# Fitting a minibinder to a TonB domain

A surface of exposed strands and loops poses a mixed chemical problem. A binder must cover aromatic rings and prolines while finding partners for the charged and backbone groups beside them, which are otherwise satisfied by water. Here that surface belongs to a TonB C-terminal domain-containing protein from Henriciella, and the binder has 70 residues.

Target sequence: MRRLVLSAAFAATAGIAAATPEDRDAQPINPPVPSYPIEAAMMNMPGACFVRFDVDVEGLPVNITATCTDAIFCSESKRAISRVFFAPKIVDGEPVMRTDVVYPLEYQLQVWDPELQRNVPKATRADAEQLPCEPVAVS

Starting binder: LKVKRTMYRLRLKGKGPFDFVSPNSPLYDTEEEAKKAMEAKRKEFKKNGFDEDFGEWELDPVEVEVEEDQ

Modelled complex:
């Protein structure tokens, strides 16, 4: 004799549909890892950039632009961001484009400090000017 | 002679499961100087469109050896 299961109504009908993921902003999965441009390293030139982009529904950076303290850092900064994967932004259980992400990158060196008798990090000043990496389009 | 002292640098820490590599700064002699520099950095990043939902600033105390003037 087969035994009857009385809880079939719960097992068969209870929204087996997967729970909707919680809403979230885009989140980086891995950090950007820029290589130090050789010419800047040879000149002991520190630098900083702000890389601007959108994150598409697949979690990839698109529409990548940047400002940097020196043009030497432009190519590498944009390339490093292009290799970052994101968990995409979720709204109402669906991946959506996240626009206007700004990601700071800094290029620092270790330089010998004769007063302290050790290597110390050399970084850009907080107030250093940043210039667009992309050409100005008009006029 | 070398002595040990605590100095401070700024660290931008990523939110969630990720830890961003913070922009390094000069070492500051006091916590007060470091906090002033942090506020300047926070304003500059916000001016450049940095969304604080991705990270927040913190002080990073560093022990250093310095030469005393003898």
């Amino acid at each position: 004799m087969r035994r009857l299961v009385l809880s079939a109504a719960f097992a068969a009908t209870a929204g087996i549909a997967a729970a909707t993921p919680e809403d979230r902003d885009a989140q980086p999965i891995n950090p950007p890892v820029p290589s130090y441009p050789i010419e800047a390293a040879m000149m002991n030139m520190p630098g900083a950039c702000f890389v601007r982009f959108d994150v598409d529904v697949e979690g990839l950076p698109v529409n990548i632009t940047a400002t940097c303290t020196d043009a030497i850092f432009c190519s590498e900064s944009k390339r490093a961001i292009s290799r970052v994967f994101f968990a995409p932004k979720i709204v109402d259980g669906e991946p959506v484009m996240r626009t206007d992400v700004v990601y700071p990158l800094e290029y620092q060196l270790q330089v010998w400090d004769p007063e302290l008798q050790r290597n110390v990090p050399k970084a850009t000043r907080a107030d250093a000017e940043q210039l667009p990496c992309e050409p100005v389009a008009v006029s | 002679l070398k002595v040990k002292r605590t100095m401070y640098r700024l660290r931008l820490k990523g939110k969630g499961p990720f830890d961003f590599v913070s922009p390094n700064s000069p070492l500051y002699d006091t916590e007060e100087e470091a906090k002033k520099a942090m506020e300047a950095k926070r304003k500059e990043f916000k001016k450049n469109g940095f969304d604080e939902d991705f990270g927040e600033w913190e002080l990073d105390p560093v022990e250093v050896e310095v030469e005393e003037d003898q």

All structures and binding outcomes here are computed, not measured. Each candidate is made from and compared with the template, the best design so far. Residues belong to the binder unless labelled as the target's.

## The helix and the second strand

The first candidate swaps F to Y at position 45, where the helix rests a ring against target F50 and P104. It is predicted to bind more tightly and becomes the template. Y45 keeps those contacts and adds a hydrogen bond to target E106, so the likely gain is a polar link at no cost in packing.

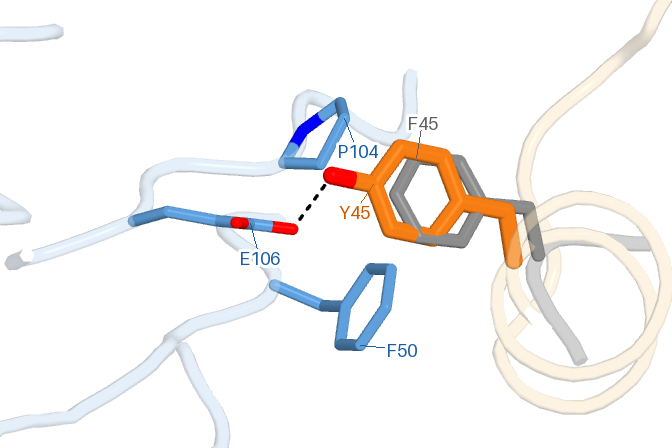
F to Y at position 45 beside target F50, P104 and E106, with the old side chain gray, the new one orange and target residues blue. In every panel, a dashed line is a polar contact in that particular model; a bond that most other predictions lack is treated as absent in the text.

Next come F to M at position 18, F to Y at position 20 and S to L at position 25. F18 grazes target P28 and Y103, F20 on the second strand covers target P28, N30, P31, P32 and Y103, and S25 brushes target Q108 and P121. Predicted binding is tighter, and all three carry forward. M18 lies along target V102, Y103 and P104, Y20 keeps target Y103, L25 meets target E106, and L27 gains a backbone hydrogen bond with target P121. Flexible methionine may fit the strand better than a ring, but no swap can be credited alone.

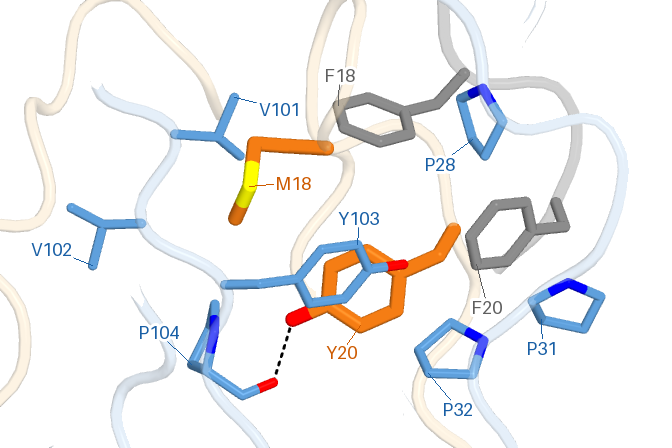
F to Y at position 20 and F to M at position 18, near target P28, V102, Y103 and P104.

Another candidate combines Y to T at position 45, N to A at position 48 and V to R at position 66. Y45 holds target F50, P104 and E106, its helix neighbour N48 contacts target F50, R52 and Q130, and V66 on the third strand touches target L116. This version is predicted to bind far more weakly. No reliable bound arrangement emerges. Losing the large ring is a plausible cause, though not an isolated one.

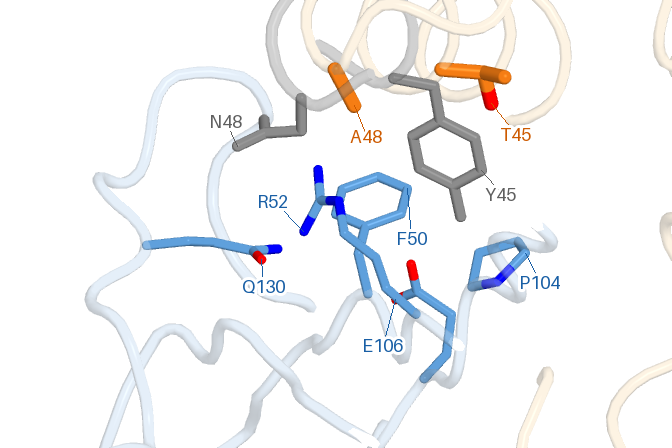
N to A at position 48 and Y to T at position 45, near target F50, R52, P104 and E106.

## The loops and their surroundings

The next swaps are R to W at position 5, M to V at position 7 and P to A at position 17. On the first strand, R5 pairs with target E115 and touches target L116, while M7 meets target K122. Loop residue P17 nestles among target D25, A26, R98 and V101. The candidate is predicted to bind more weakly. W5 has no lasting partner and V7 only skims target R118. A17 keeps target V101 and forms a backbone hydrogen bond with target A26, apparently too little to repay the lost salt bridge and packing.

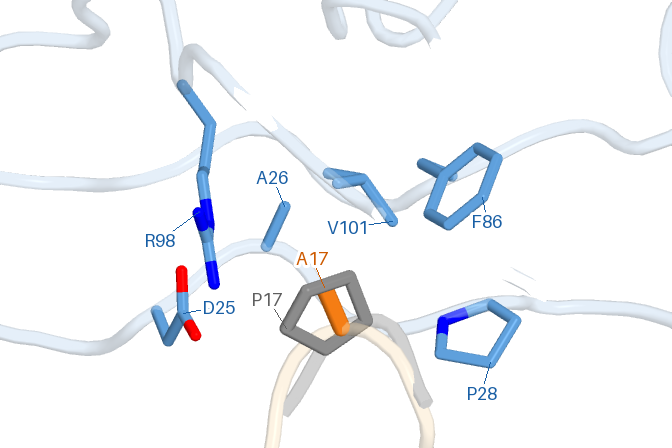
P to A at position 17, near target D25, A26, R98 and V101.

P to E at position 26 is then paired with A to K at position 40. P26 leans on target Q108 from a loop, while A40 in the helix has no stable target contact. Binding is predicted to be far weaker. E26 meets target P121, K40 stays unengaged, and the binder shifts, with P17 leaving target D25 and V101. The contacts do not reveal which swap drives the shift.

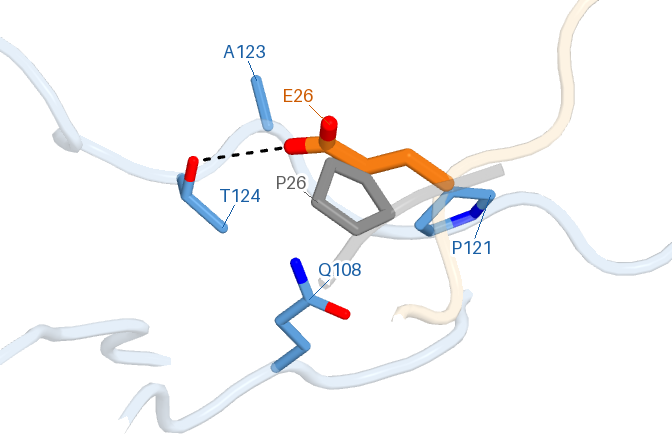
P to E at position 26, near target Q108, P121 and A123.

A related candidate joins P to E at position 26 with N to F at position 24. P26 touches target Q108, and N24 hydrogen-bonds to the backbone of target E106. The pair is predicted to bind more weakly. F24 lies against target E106 without that bond, E26 reaches target A123, and L27 loses its bond with target P121. In this setting, the lost hydrogen bonds seem to go uncompensated.

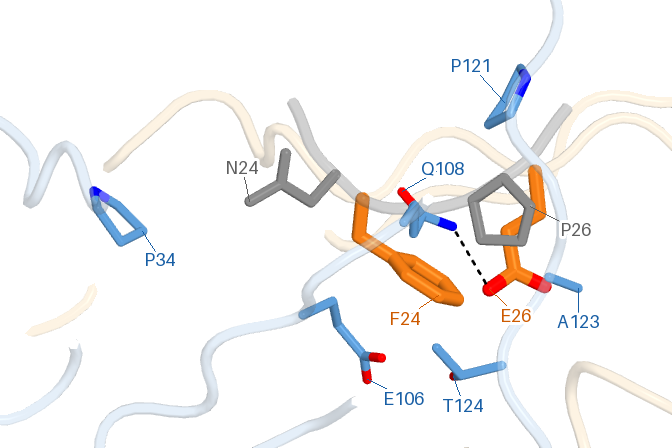
P to E at position 26 and N to F at position 24, near target E106, Q108, P121 and A123.

Now consider Y to W at position 20 with K to D at position 41. Y20 rests on target Y103, and K41 in the helix forms a salt bridge with target E106, close to the positive target R125. The prediction is much weaker binding, with no dependable placement of the binder. Aspartate could repel target E106, and tryptophan could be too bulky.

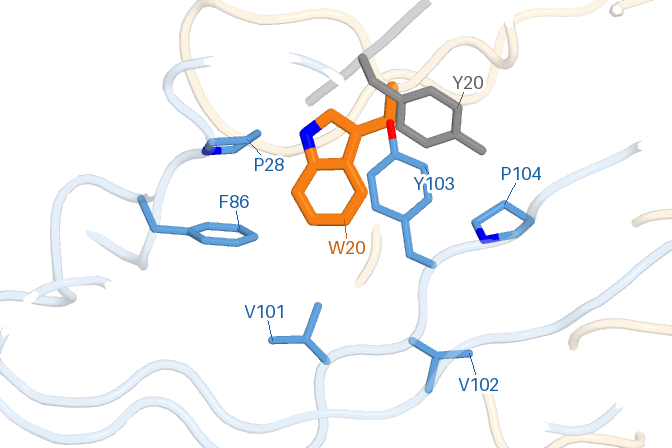
Y to W at position 20, near target P28, F86 and Y103.

A single swap follows, D to E at position 53, a loop site with no regular target partner. It is predicted to bind more weakly. E53 grazes target R98, binder F50 and F54 reach target V102, and R5 leaves target L116. These changes offer no clear explanation.

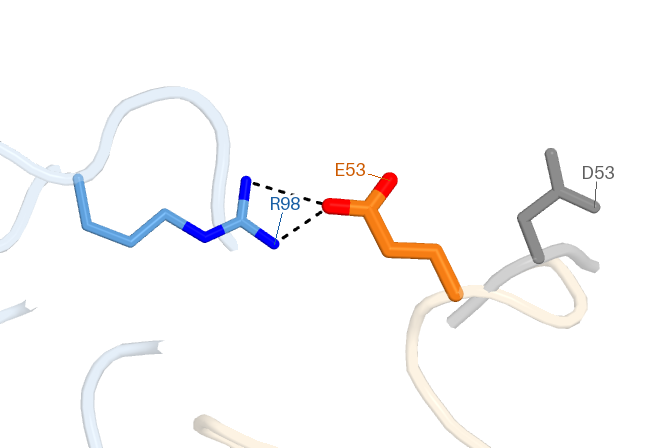
D to E at position 53, beside target R98.

The next candidate makes R to L at position 11, N to F at position 24 and P to E at position 26. R11 on the first strand has no lasting target contact, while N24 and P26 meet target E106 and Q108, respectively. It is predicted to bind more tightly and becomes the template. F24 rests on target E106, E26 makes only glancing contacts, and P23 and L25 gain backbone hydrogen bonds to target Q108. The two loop swaps alone fare worse on the same template, so L11 makes the difference here. It has no steady target contact either, which suggests an indirect effect on the binder's shape.

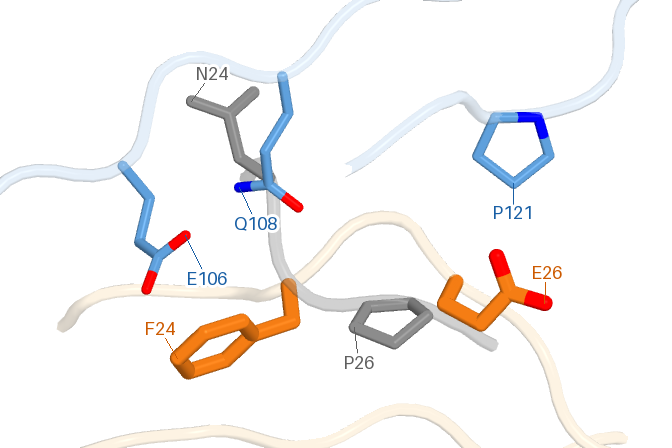
N to F at position 24 and P to E at position 26 near target E106, Q108 and P121, with the old binder laid onto the new pose.

On this template, D to E at position 53 is tried again, with D53 still unengaged. Predicted binding is essentially unchanged, and D53 stays. E53 finds no stable partner, so the earlier penalty appears to depend on context.

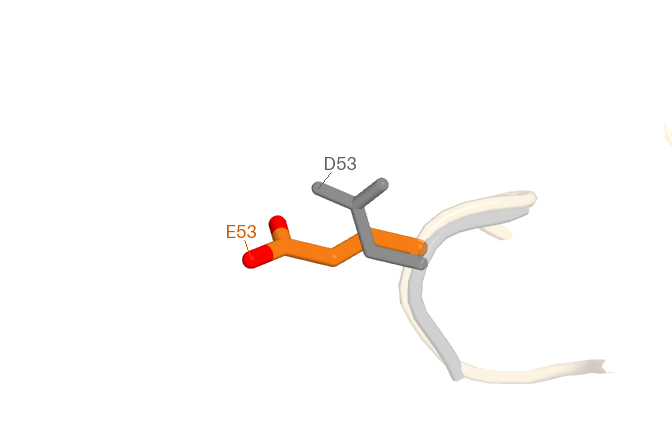
D to E at position 53, with no target residue close enough to draw.

## The helix face and the loops flanking the second strand

In the helix, Y to I at position 45 accompanies N to S at position 48. Y45 contacts target F50, P104 and E106, while N48 touches target F50 and bonds through its backbone to target R52. The candidate is predicted to bind far more weakly, and its position on the target is uncertain. Both candidates that put a branched, nonaromatic residue at position 45 fare badly, suggesting that the ring matters, although both also alter position 48.

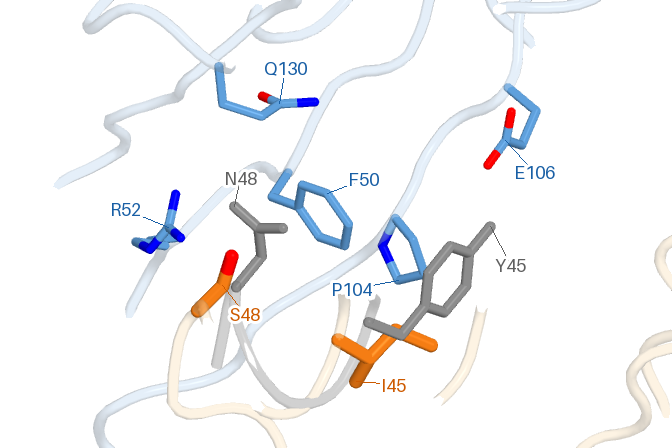
N to S at position 48 and Y to I at position 45, laid onto the earlier pose near target F50, R52, P104 and E106.

Three loop swaps come together: P to F at position 17, L to F at position 25 and E to Y at position 26. P17 touches target D25 and V101, L25 covers target Q108, L109 and P121, and E26 skims target Q108 and P121. Far weaker binding is predicted. F17 moves to target P28, and F25 keeps its backbone bond but packs only against target P121. Y26 hydrogen-bonds to target E106, yet P23 loses its bond to target Q108. The bulky rings may unseat the loops.

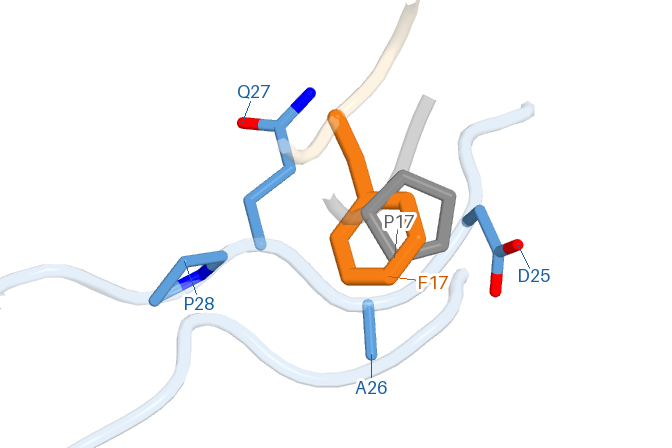
P to F at position 17 near target D25, A26 and P28, with the old binder laid onto the new pose.

Next are D to L at position 19, E to P at position 26 and N to A at position 48. D19 sits on target P28, E26 brushes target Q108 and P121, and N48 meets target F50 and R52. This combination is predicted to bind much more weakly. Yet L19 adds target N30 and P31, P26 remains in light contact, and A48 keeps its packing and backbone bond. The contacts leave this result unexplained.

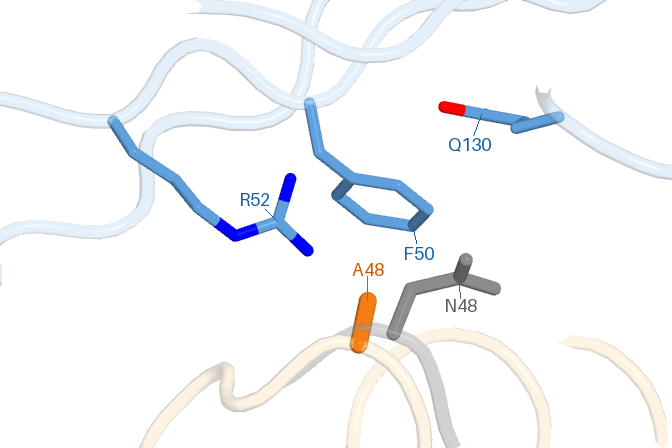
N to A at position 48, near target F50, R52 and Q130.

G to Q at position 16 alters a loop residue that just reaches target A26, Q27 and P28. Predicted binding is far weaker, and no trustworthy complex emerges. Glycine may allow a backbone turn or a close approach that glutamine cannot.

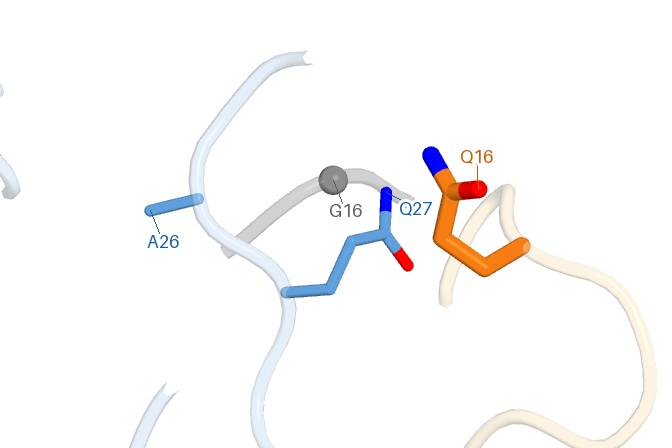
G to Q at position 16, laid onto the earlier pose near target A26 and Q27.

Another candidate swaps E to I at position 26 and E to A at position 44. E26 lightly touches target Q108 and P121, and E44 in the helix grazes target F50. It is predicted to bind more tightly, and both swaps are kept. I26 settles against target P121 and A123, A44 meets target A126, and binder F50 and F54 gain contact with target V102. Nonpolar side chains probably suit this proline and alanine patch better than glutamates, though the two contributions cannot be separated.

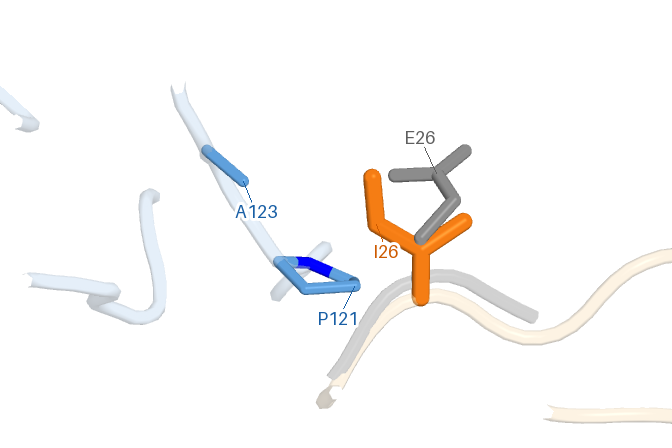
E to I at position 26, beside target P121 and A123.

D to P at position 19 changes the loop just before the second strand, where D19 rests on target P28. The candidate is predicted to bind more tightly and becomes the template. P19 keeps that contact, while M18 trades target P104 for target P32 and F53, and P17 trades target D25 for target R98. Proline restricts the backbone and may hold its neighbours in a better fit.

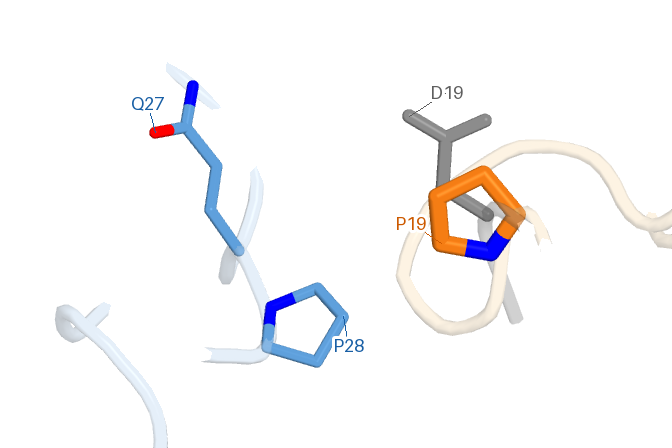
D to P at position 19, beside target Q27 and P28.

## The whole interface

This last template is the best design overall, predicted to bind far more tightly than the start, with a confidently modelled interface.

Final binder: LKVKRTMYRLLLKGKGPMPYVSPFLILYDTEEEAKKAMEAKRKAYKKNGFDEDFGEWELDPVEVEVEEDQ

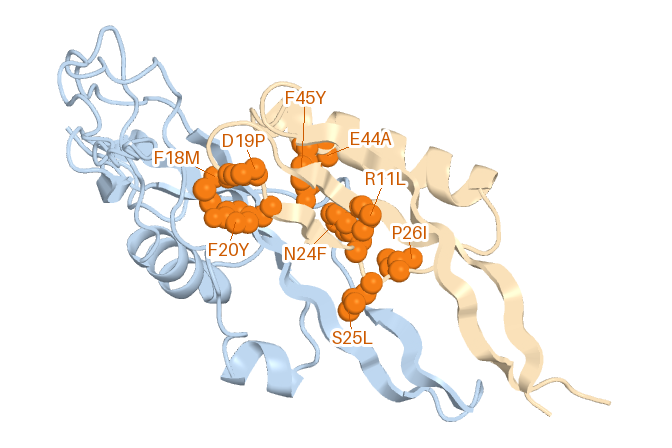
The final complex, with the target pale blue, the binder pale orange and side chains that differ from the start as orange spheres.

On the helix, the predictions favor tyrosine at position 45, covering target F50 and P104 while hydrogen-bonding to target E106. In the best model, positive K41 pairs with that same glutamate, small A44 fits against target A126, and the backbone of N48 bonds to target R52. Beyond the helix, aromatic binder F50 and F54 cover target V101 through P104.

Around the second strand, the predictions favor glycine at position 16 and proline at position 19, alongside compact P17, flexible nonpolar M18 and aromatic Y20. In the following loop, they favor nonpolar F24, L25 and I26, with backbone hydrogen bonds from P23 and L25 to target Q108 and, apparently, indirect support from L11.

The clearest swap to avoid is G to Q at position 16. With less certainty, because these swaps come in groups, the predictions also disfavor losing the ring at position 45, reversing the charge at position 41, and crowding positions 17, 25 and 26 with aromatic side chains.